Q: The starting design is an antibody Fv against the regulatory protein RecX from Enterobacterales.

Target: MTYQELYQYAIFMLSRRDYGAVELQRRLARRIRESDREKETTTEEEHLANVMTQLLESQYLDDNRTVHSFFRSYLNKSYGPLRIRQELRAKGFPSEIIDNVLEETEVDWAELCKEVKEKKFGTQKPKDYKEKAKQIRYLQYRGFTSEYMSALF

Starting design: VH: QVQLVQSGAEVKKPGASVKVSCKASGYTSDDYFIHWVRQAPGQGLEWMGRIMMFHGYAKYAPRLQDRVTMTRDTSTSTVYMELSSLRSEDTAVYYCARKNIPESLNQPQGFYWGQGTTVTVSS VL: DVVMTQSPLSLPVTLGQPASISCKSSQSLLSRYGSNYLNWFQQRPGQSPRRLIYKASNRDSGVPDRFSGSGSGTDFTLKISRVEAEDVGVYYCMQDRSLIYTFGQGTRLEIK

Structure prediction before any mutation:
């Protein structure tokens, strides 16, 4: 693929949704591998690097901005902070950016945890330790830590 | 430029409720909080609570949580603050204030105030 | 709750002279990433409050450079290098480190 073909493909991808820098780079690299068996790998690696540089300089890519879009999406799924951290890491966002978005947010995680528990299990407290453990495991799976559960049990 | 417009002045009797509205205008999304802050005559600012426009979750000052309710209508960019069981000490100017959720870690969170709504509670 | 204590509560100043307002918090406002969650607001007579300073030292948009903020942790200062007539009003510090915001008592600035 030429520089221009790769750049146009990147712009097409960005027109459909937001990407973090690492996620888009992975997609472009996969497109290169799938499009040509007999390619000059060094030349295409240079094209990819140049496309990524251009996208960052033009601010088509900006992890400091894009991380908020993904954070909002995961929050809309009612994920707790540990699960959101895991999902953002999987998207390739740097740890510092993830830590900062979680610190800057003013989400009441304890209240969100309460709503998630009540929606799944109702408002009554668990009847025995077996049911309590089941509810705790579910909330932990959703990304909530014990500090957010203390008032529920 | 974001502008917050609040509903007009209210006169209430003790024991009644008041519902104050706050409408955001200008270039807005639902990525913000609306805070409510009141100021009794000659007094300082008291934070009452806030509501997250996107999720609708509210957090209230502990002294007021039994009497205050905040709701929002994202389709009209409007927040409502309702204070029940009114007392004479609830006489104040009630401000809404908008704090944006960060759209970038390198940008300041905007903080904009409404014009205030005077609520007078008298027998 | 985080208690915010301002001093002085009344500050008469001669026009053109500097002014300094102190704000102390009962808990540290410093995050592990180096940000101090301390804000300064100005309320002119008959007006809504207006933010001057965010994160302890950053001027908000449109705020004159004669206003500066400093401090870290629990001790913060707002300075006005040369007081002008339009600076009359009440100044509040406010912390947003907690989900429950708290204001200082206010400092009334007046021209002598």
């Amino acid at each position: 693929m030429t520089y221009q073909e790769l750049y146009q493909y990147a712009i097409f991808m960005l027109s459909r949704r937001d990407y973090g820098a690492v996620e888009l780079q992975r997609r472009l690299a996969r497109r290169i591998r799938e499009s040509d068996r007999e390619k000059e790998t060094t030349t295409e690696e240079e094209h990819l690097a140049n496309v990524m540089t251009q996208l960052l300089e033009s601010q088509y890519l900006d992890d400091n901005r894009t991380v908020h879009s993904f954070f909002r999406s995961y929050l809309n799924k009612s994920y707790g902070p540990l699960r959101i951290r895991q999902e953002l890491r999987a998207k390739g966002f740097p740890s510092e950016i993830i830590d900062n978005v979680l610190e800057e947010t003013e989400v009441d995680w304890a209240e969100l945890c309460k709503e998630v528990k009540e929606k799944k299990f109702g408002t009554q407290k668990p009847k025995d330790y077996k049911e309590k453990a089941k509810q705790i495991r579910y909330l932990q799976y959703r990304g909530f830590t014990s500090e957010y559960m203390s008032a529920l049990f | 430029q974001v502008q917050l417009v609040q509903s007009g002045a209210e006169v209430k009797k003790p024991g009644a409720s008041v519902k104050v509205s706050c409408k955001a205008s200008g270039y807005t999304s639902d990525d913000y909080f609306i805070h409510w802050v009141r100021q009794a005559p000659g007094q300082g600012l008291e934070w009452m609570g806030r509501i997250m426009m996107f999720h609708g979750y509210a957090k209230y000052a502990p002294r007021l949580q039994d009497r205050v309710t905040m709701t929002r209508d994202t389709s009209t960019s409007t927040v409502y603050m309702e204070l029940s069981s009114l007392r004479s000490e609830d006489t104040a100017v009630y401000y809404c204030a908008r704090k944006n959720i960060p759209e970038s870690l390198n940008q300041p969170q905007g903080f904009y105030w409404g014009q205030g709504t005077t609520v007078t509670v008298s027998s | 709750d985080v208690v915010m204590t301002q001093s002085p509560l009344s500050l008469p100043v001669t026009l053109g002279q500097p002014a300094s307002i102190s704000c102390k918090s009962s808990q540290s406002l410093l995050s592990r990433y180096g940000s101090n969650y301390l804000n300064w607001f100005q309320q002119r007579p008959g007006q809504s409050p207006r933010r001057l300073i965010y994160k302890a030292s950053n001027r908000d948009s449109g705020v004159p450079d004669r206003f500066s903020g400093s401090g870290s942790g629990t001790d913060f200062t707002l300075k006005i290098s040369r007081v002008e007539a339009e600076d009359v009003g009440v100044y509040y510090c406010m912390q947003d480190r907690s989900l429950i915001y708290t204001f200082g008592q206010g400092t009334r600035l007046e021209i002598k």

How does it sit?

A: It lies against several helices and an adjoining loop. The light chain (LC) faces the target's acidic D99, E103 and E104, the heavy chain (HC) covers target R72, L75 and N76, and both reach the target loop at E106 and D108. Numbering is sequential along each chain. All structures and effects described here are a model's predictions, plausible but untested by experiment.

Q: Does LC Y33F reduce the binder's affinity for the target?

A: No, predicted affinity increases, and this design becomes the parent sequence, the base for further replacements. In CDR-L1, the tyrosine rests against target D99 and E103 and hydrogen-bonds to D99. Phenylalanine gives up that bond, keeps the packing and also touches target N100, suggesting the hydroxyl is dispensable. HC contacts rearrange too, so the gain may not be purely local.

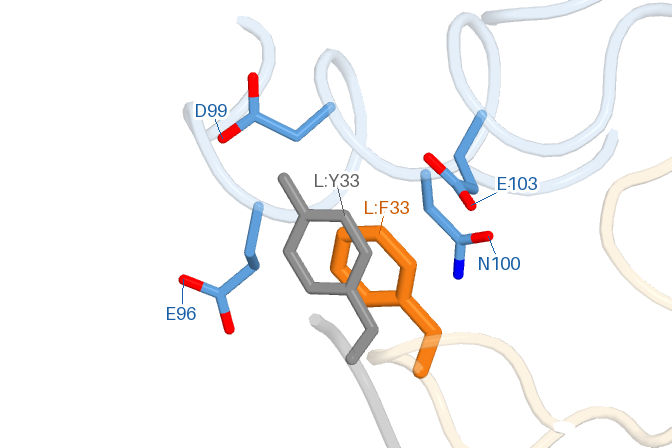
LC Y33F is shown near target D99, N100 and E103, with the old side chain gray, the new one orange and target residues blue. Only one of the repeated predictions is pictured each time, with dashes for its possible hydrogen bonds; some don't hold up in repeat predictions, and the text doesn't count them.

Q: Is binding better after HC H55Y, or not?

A: It is predicted to be much worse. This CDR-H2 histidine hydrogen-bonds to the backbone of target L75 and nestles among L75, N76, S78 and L112. With tyrosine, the binder cannot be placed reliably. The larger ring may not fit, and the parent sequence keeps histidine.

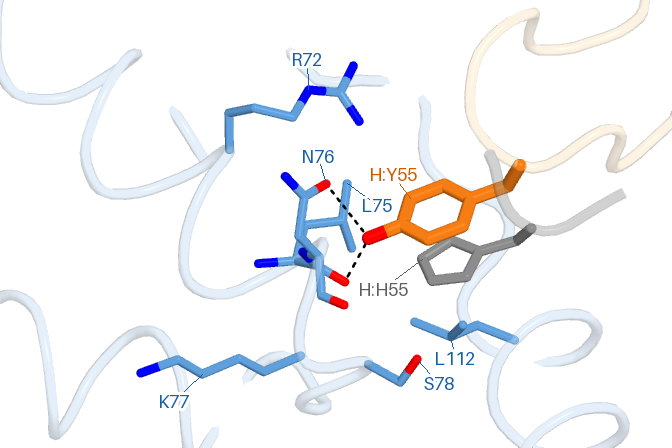
HC H55Y is shown with target L75, N76, S78 and L112.

Q: After LC L99I, does the binder attach better than before?

A: No, it is expected to attach far less well, so leucine stays. From CDR-L3, it lies against target E106 and D108, whereas isoleucine yields no dependable binding arrangement. Both are hydrophobic and equal in size, so branching nearer the backbone may be the problem.

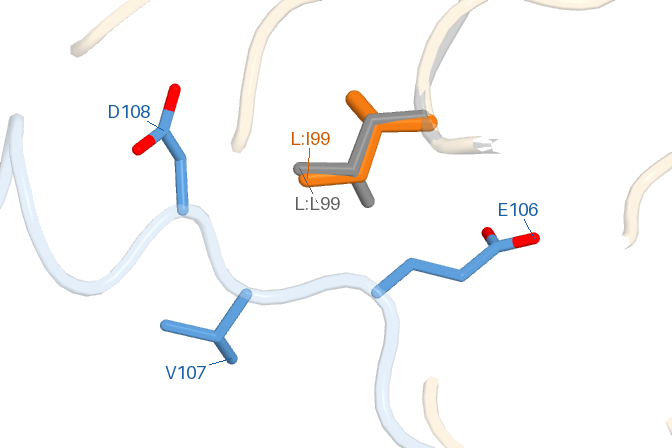
LC L99I is shown beside target E106, V107 and D108.

Q: Evaluate LC Y37D: better binder, worse binder, or equivalent?

A: A far worse binder in the model, and it is dropped. The CDR-L1 tyrosine only grazes target E103 and E104, yet with aspartate the docking becomes uncertain. A negative charge beside those glutamates probably repels them.

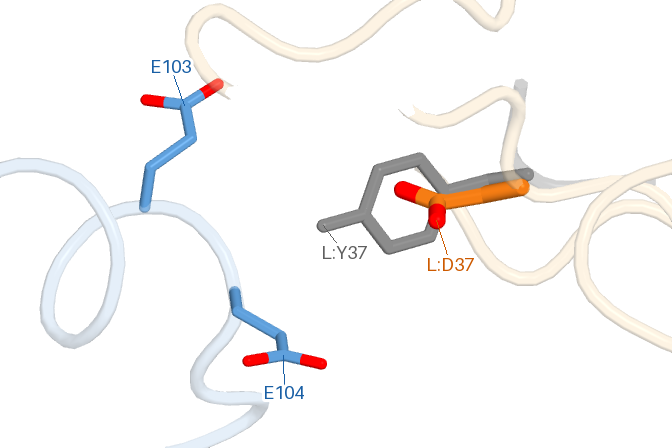
LC Y37D is overlaid on the parent sequence's pose, near target E103 and E104.

Q: How would you describe the impact of HC R50Y on binding?

A: Strongly negative, by prediction. The CDR-H2 arginine donates a hydrogen bond to the backbone of target E106, and its charge suits that acidic loop. Tyrosine is neutral and probably cannot reproduce the bond's geometry. No convincing complex emerges, so arginine remains.

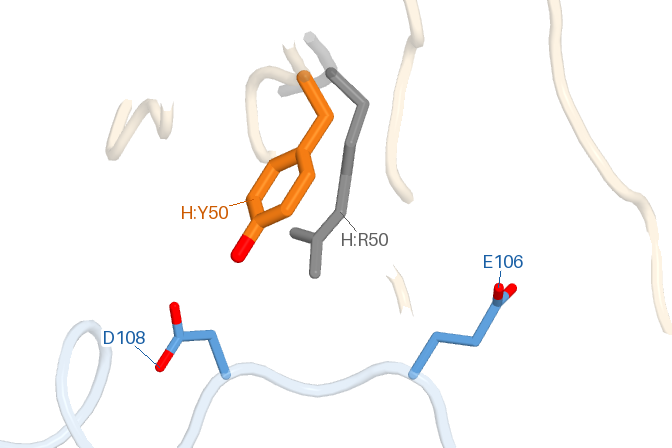
HC R50Y is overlaid on the parent sequence's pose, near target E106 and D108.

Q: Does LC Y101T reduce affinity?

A: Yes, computed affinity falls sharply. The CDR-L3 tyrosine both presses against target E106 and hydrogen-bonds to it. Threonine also has a hydroxyl but is probably too short for either role, and the model finds no trustworthy placement. Tyrosine is kept.

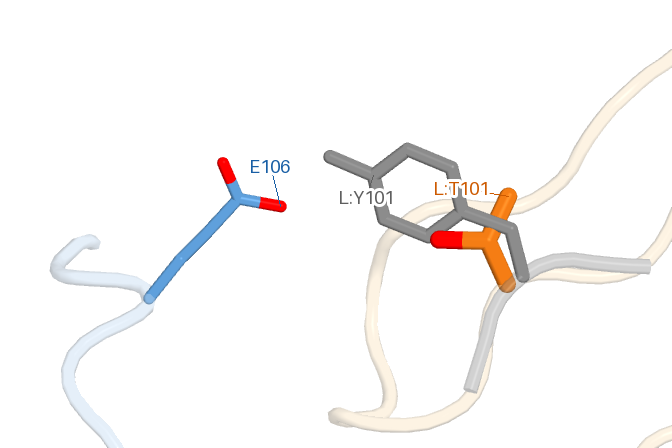
LC Y101T is overlaid on the parent sequence's pose, beside target E106.

Q: Is binding better after HC M52Y, or not?

A: No, modelled binding is far worse. Methionine in CDR-H2 leans on target L75, while the tyrosine design has no well-defined bound position. A flexible side chain may fit where a rigid ring cannot. The parent sequence still carries only LC Y33F.

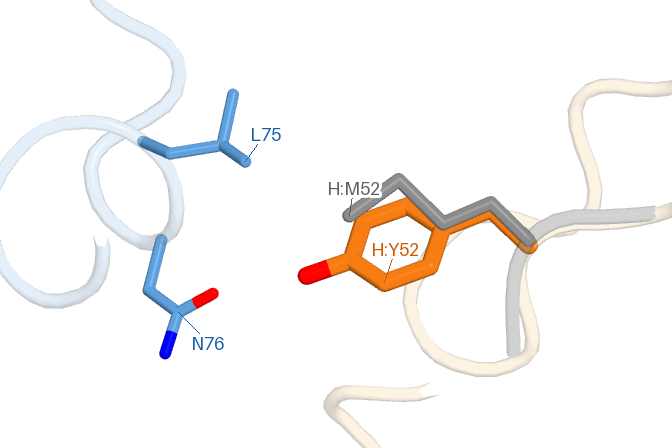
HC M52Y is overlaid on the parent sequence's pose, near target L75 and N76.

Q: Can you say whether the binder attaches better after LC F33M?

A: It is predicted to attach about as before. Methionine still covers target D99 and E103, though not N100, and contacts elsewhere are both gained and lost. An aromatic ring seems unnecessary here, but with no clear benefit from the replacement, phenylalanine stays.

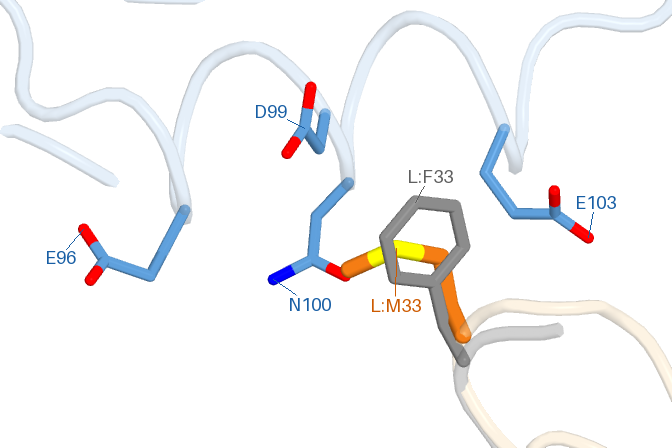
LC F33M is shown near target D99, N100 and E103, with the old binder overlaid on the new pose.

Q: Evaluate LC Y37R: better, worse, or equivalent?

A: A better binder, as predicted, and the new parent sequence. Where tyrosine merely brushes target E103 and E104, arginine forms salt bridges to both and lies against E103. Given the opposite result with aspartate, complementary charge is the likely reason. The binder also shifts, bringing HC I101 against target E104 while HC M52 loses its packing and HC H55 its hydrogen bond with target L75.

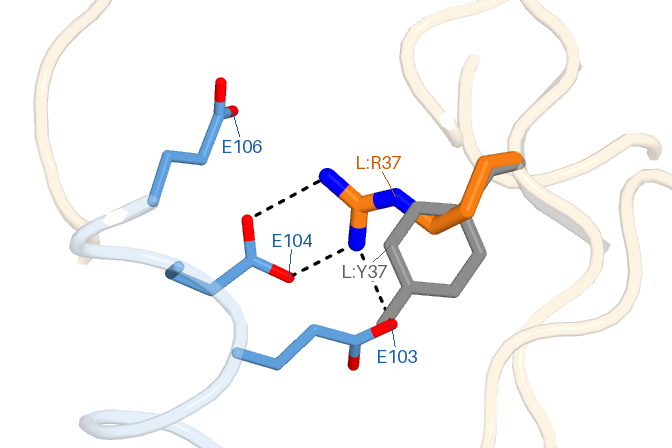
LC Y37R is shown near target E103, E104 and E106, with the old binder overlaid on the new pose.

Q: How would you describe the impact of HC Q109S?

A: Negligible, according to the model, and it is not carried forward. The CDR-H3 glutamine hydrogen-bonds to target E104, while the shorter serine makes no consistent contact. That bond may add little because LC R37 already engages the same glutamate.

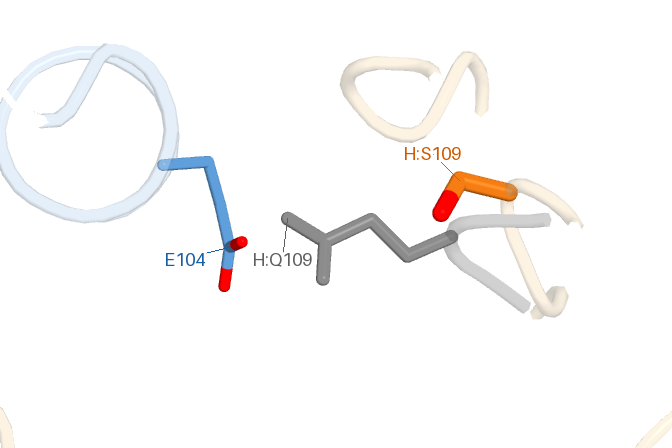
HC Q109S is shown with target E104.

Q: Does HC Y57R reduce affinity?

A: No, affinity is expected to rise, and the replacement joins the parent sequence. The CDR-H2 tyrosine hardly reaches target E115, whereas arginine forms a salt bridge with it. Again, a long, positive side chain appears to turn a marginal contact into a useful one.

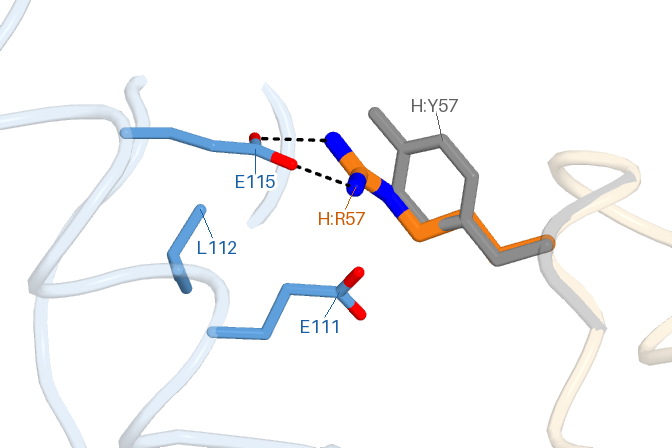
HC Y57R is shown with target E111, L112 and E115.

Q: Is binding better after HC S104G/LC F33N/LC S35N, or not?

A: Better, yes, in the prediction, and all three enter the parent sequence. LC N33 retains phenylalanine's packing against target D99 and E103, loses that against L102, and adds hydrogen bonds to E103 and the D99 backbone. Nearby, LC N35 hydrogen-bonds to target E103 just as serine does. In CDR-H3, HC S104 skims target N64, and glycine skims N64 and N100. Elsewhere, HC D31 gains packing against target R72, while some other packing is lost. The new amide bonds plausibly suit this polar surface, but no replacement is tested alone, so none can take the credit.

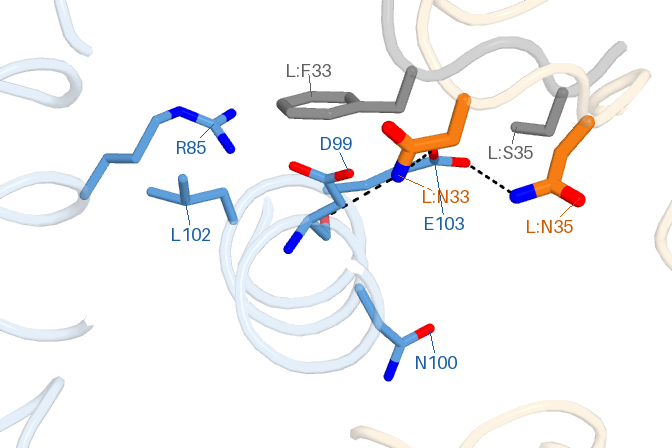
LC F33N/LC S35N is shown with target D99, N100, L102 and E103.

Q: After LC S31R, does the binder attach better than before?

A: No, it is modelled as attaching far less well, and serine stays. This CDR-L1 serine hydrogen-bonds to target E103. Arginine makes a salt bridge, a backbone hydrogen bond and packing contact there, so the local contacts do not explain the loss. However, the binder moves, and HC F33 and HC I101 lose their packing against target T105, as does HC I101 against target E104. That may outweigh the local gain.

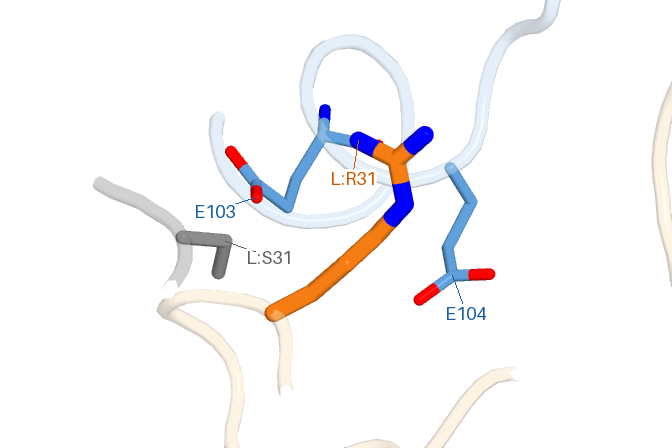
LC S31R is shown with target E103 and E104.

Q: Evaluate HC P102N: better, worse, or equivalent?

A: A much worse binder, by prediction, so proline is retained. In CDR-H3, it rests against target E104 while its backbone hydrogen-bonds to target H68. Asparagine only packs against H68, and the binder shifts, again losing those HC F33 and HC I101 contacts. Proline's rigidity probably helps hold the loop in shape.

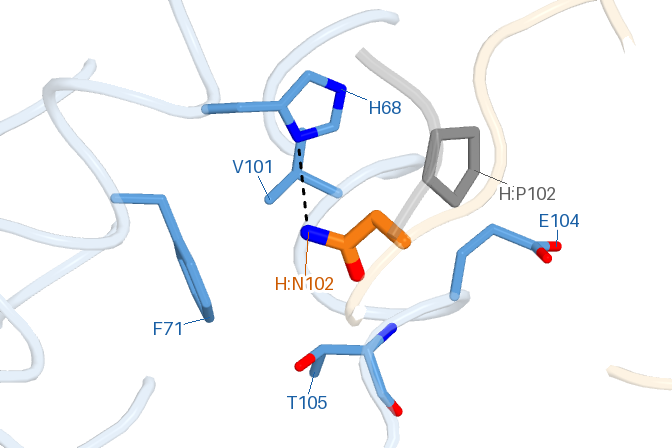
HC P102N is shown near target H68, E104 and T105, with the old binder overlaid on the new pose.

Q: Which design is best overall?

A: The one carrying HC Y57R/S104G and LC Y33N/S35N/Y37R relative to the start. It is predicted to bind far better than the starting design, with a confidently modelled interface.

Its sequence: VH: QVQLVQSGAEVKKPGASVKVSCKASGYTSDDYFIHWVRQAPGQGLEWMGRIMMFHGRAKYAPRLQDRVTMTRDTSTSTVYMELSSLRSEDTAVYYCARKNIPEGLNQPQGFYWGQGTTVTVSS VL: DVVMTQSPLSLPVTLGQPASISCKSSQSLLSRNGNNRLNWFQQRPGQSPRRLIYKASNRDSGVPDRFSGSGSGTDFTLKISRVEAEDVGVYYCMQDRSLIYTFGQGTRLEIK

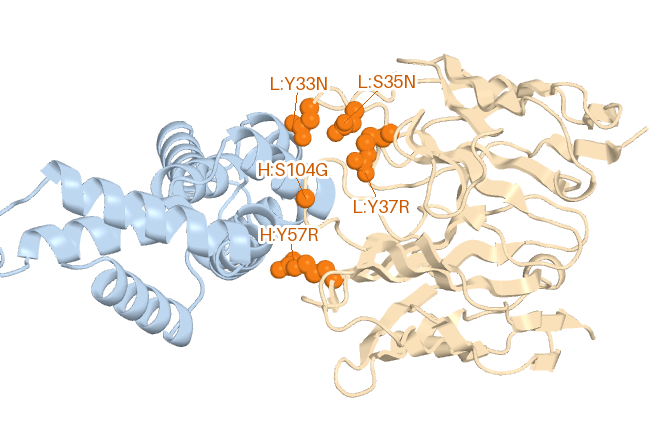
The whole final complex is shown with the target pale blue, the binder pale orange and side chains that differ from the start as orange spheres.

Q: What does this target want from a binder?

A: The predictions favor well-placed positive charges: LC R37 at target E103 and E104, and HC R57 at target E115, alongside the existing salt bridges from LC K55, HC K59 and HC K99. Around target E106, they favor the long, hydrogen-bonding HC R50 and LC Y101, and the particular shape of LC L99. Small polar side chains at LC 31, 33 and 35 suit target E103, though LC 33 also accepts hydrophobic ones. HC F33, I101 and P102 supply packing across target E104 to E106.

They disfavor an acid at LC 37, tyrosine at HC 50, 52 or 55, isoleucine at LC 99, a short side chain at LC 101, and asparagine in place of HC P102. As LC S31R suggests, even a new salt bridge is best avoided if it comes at the cost of packing elsewhere.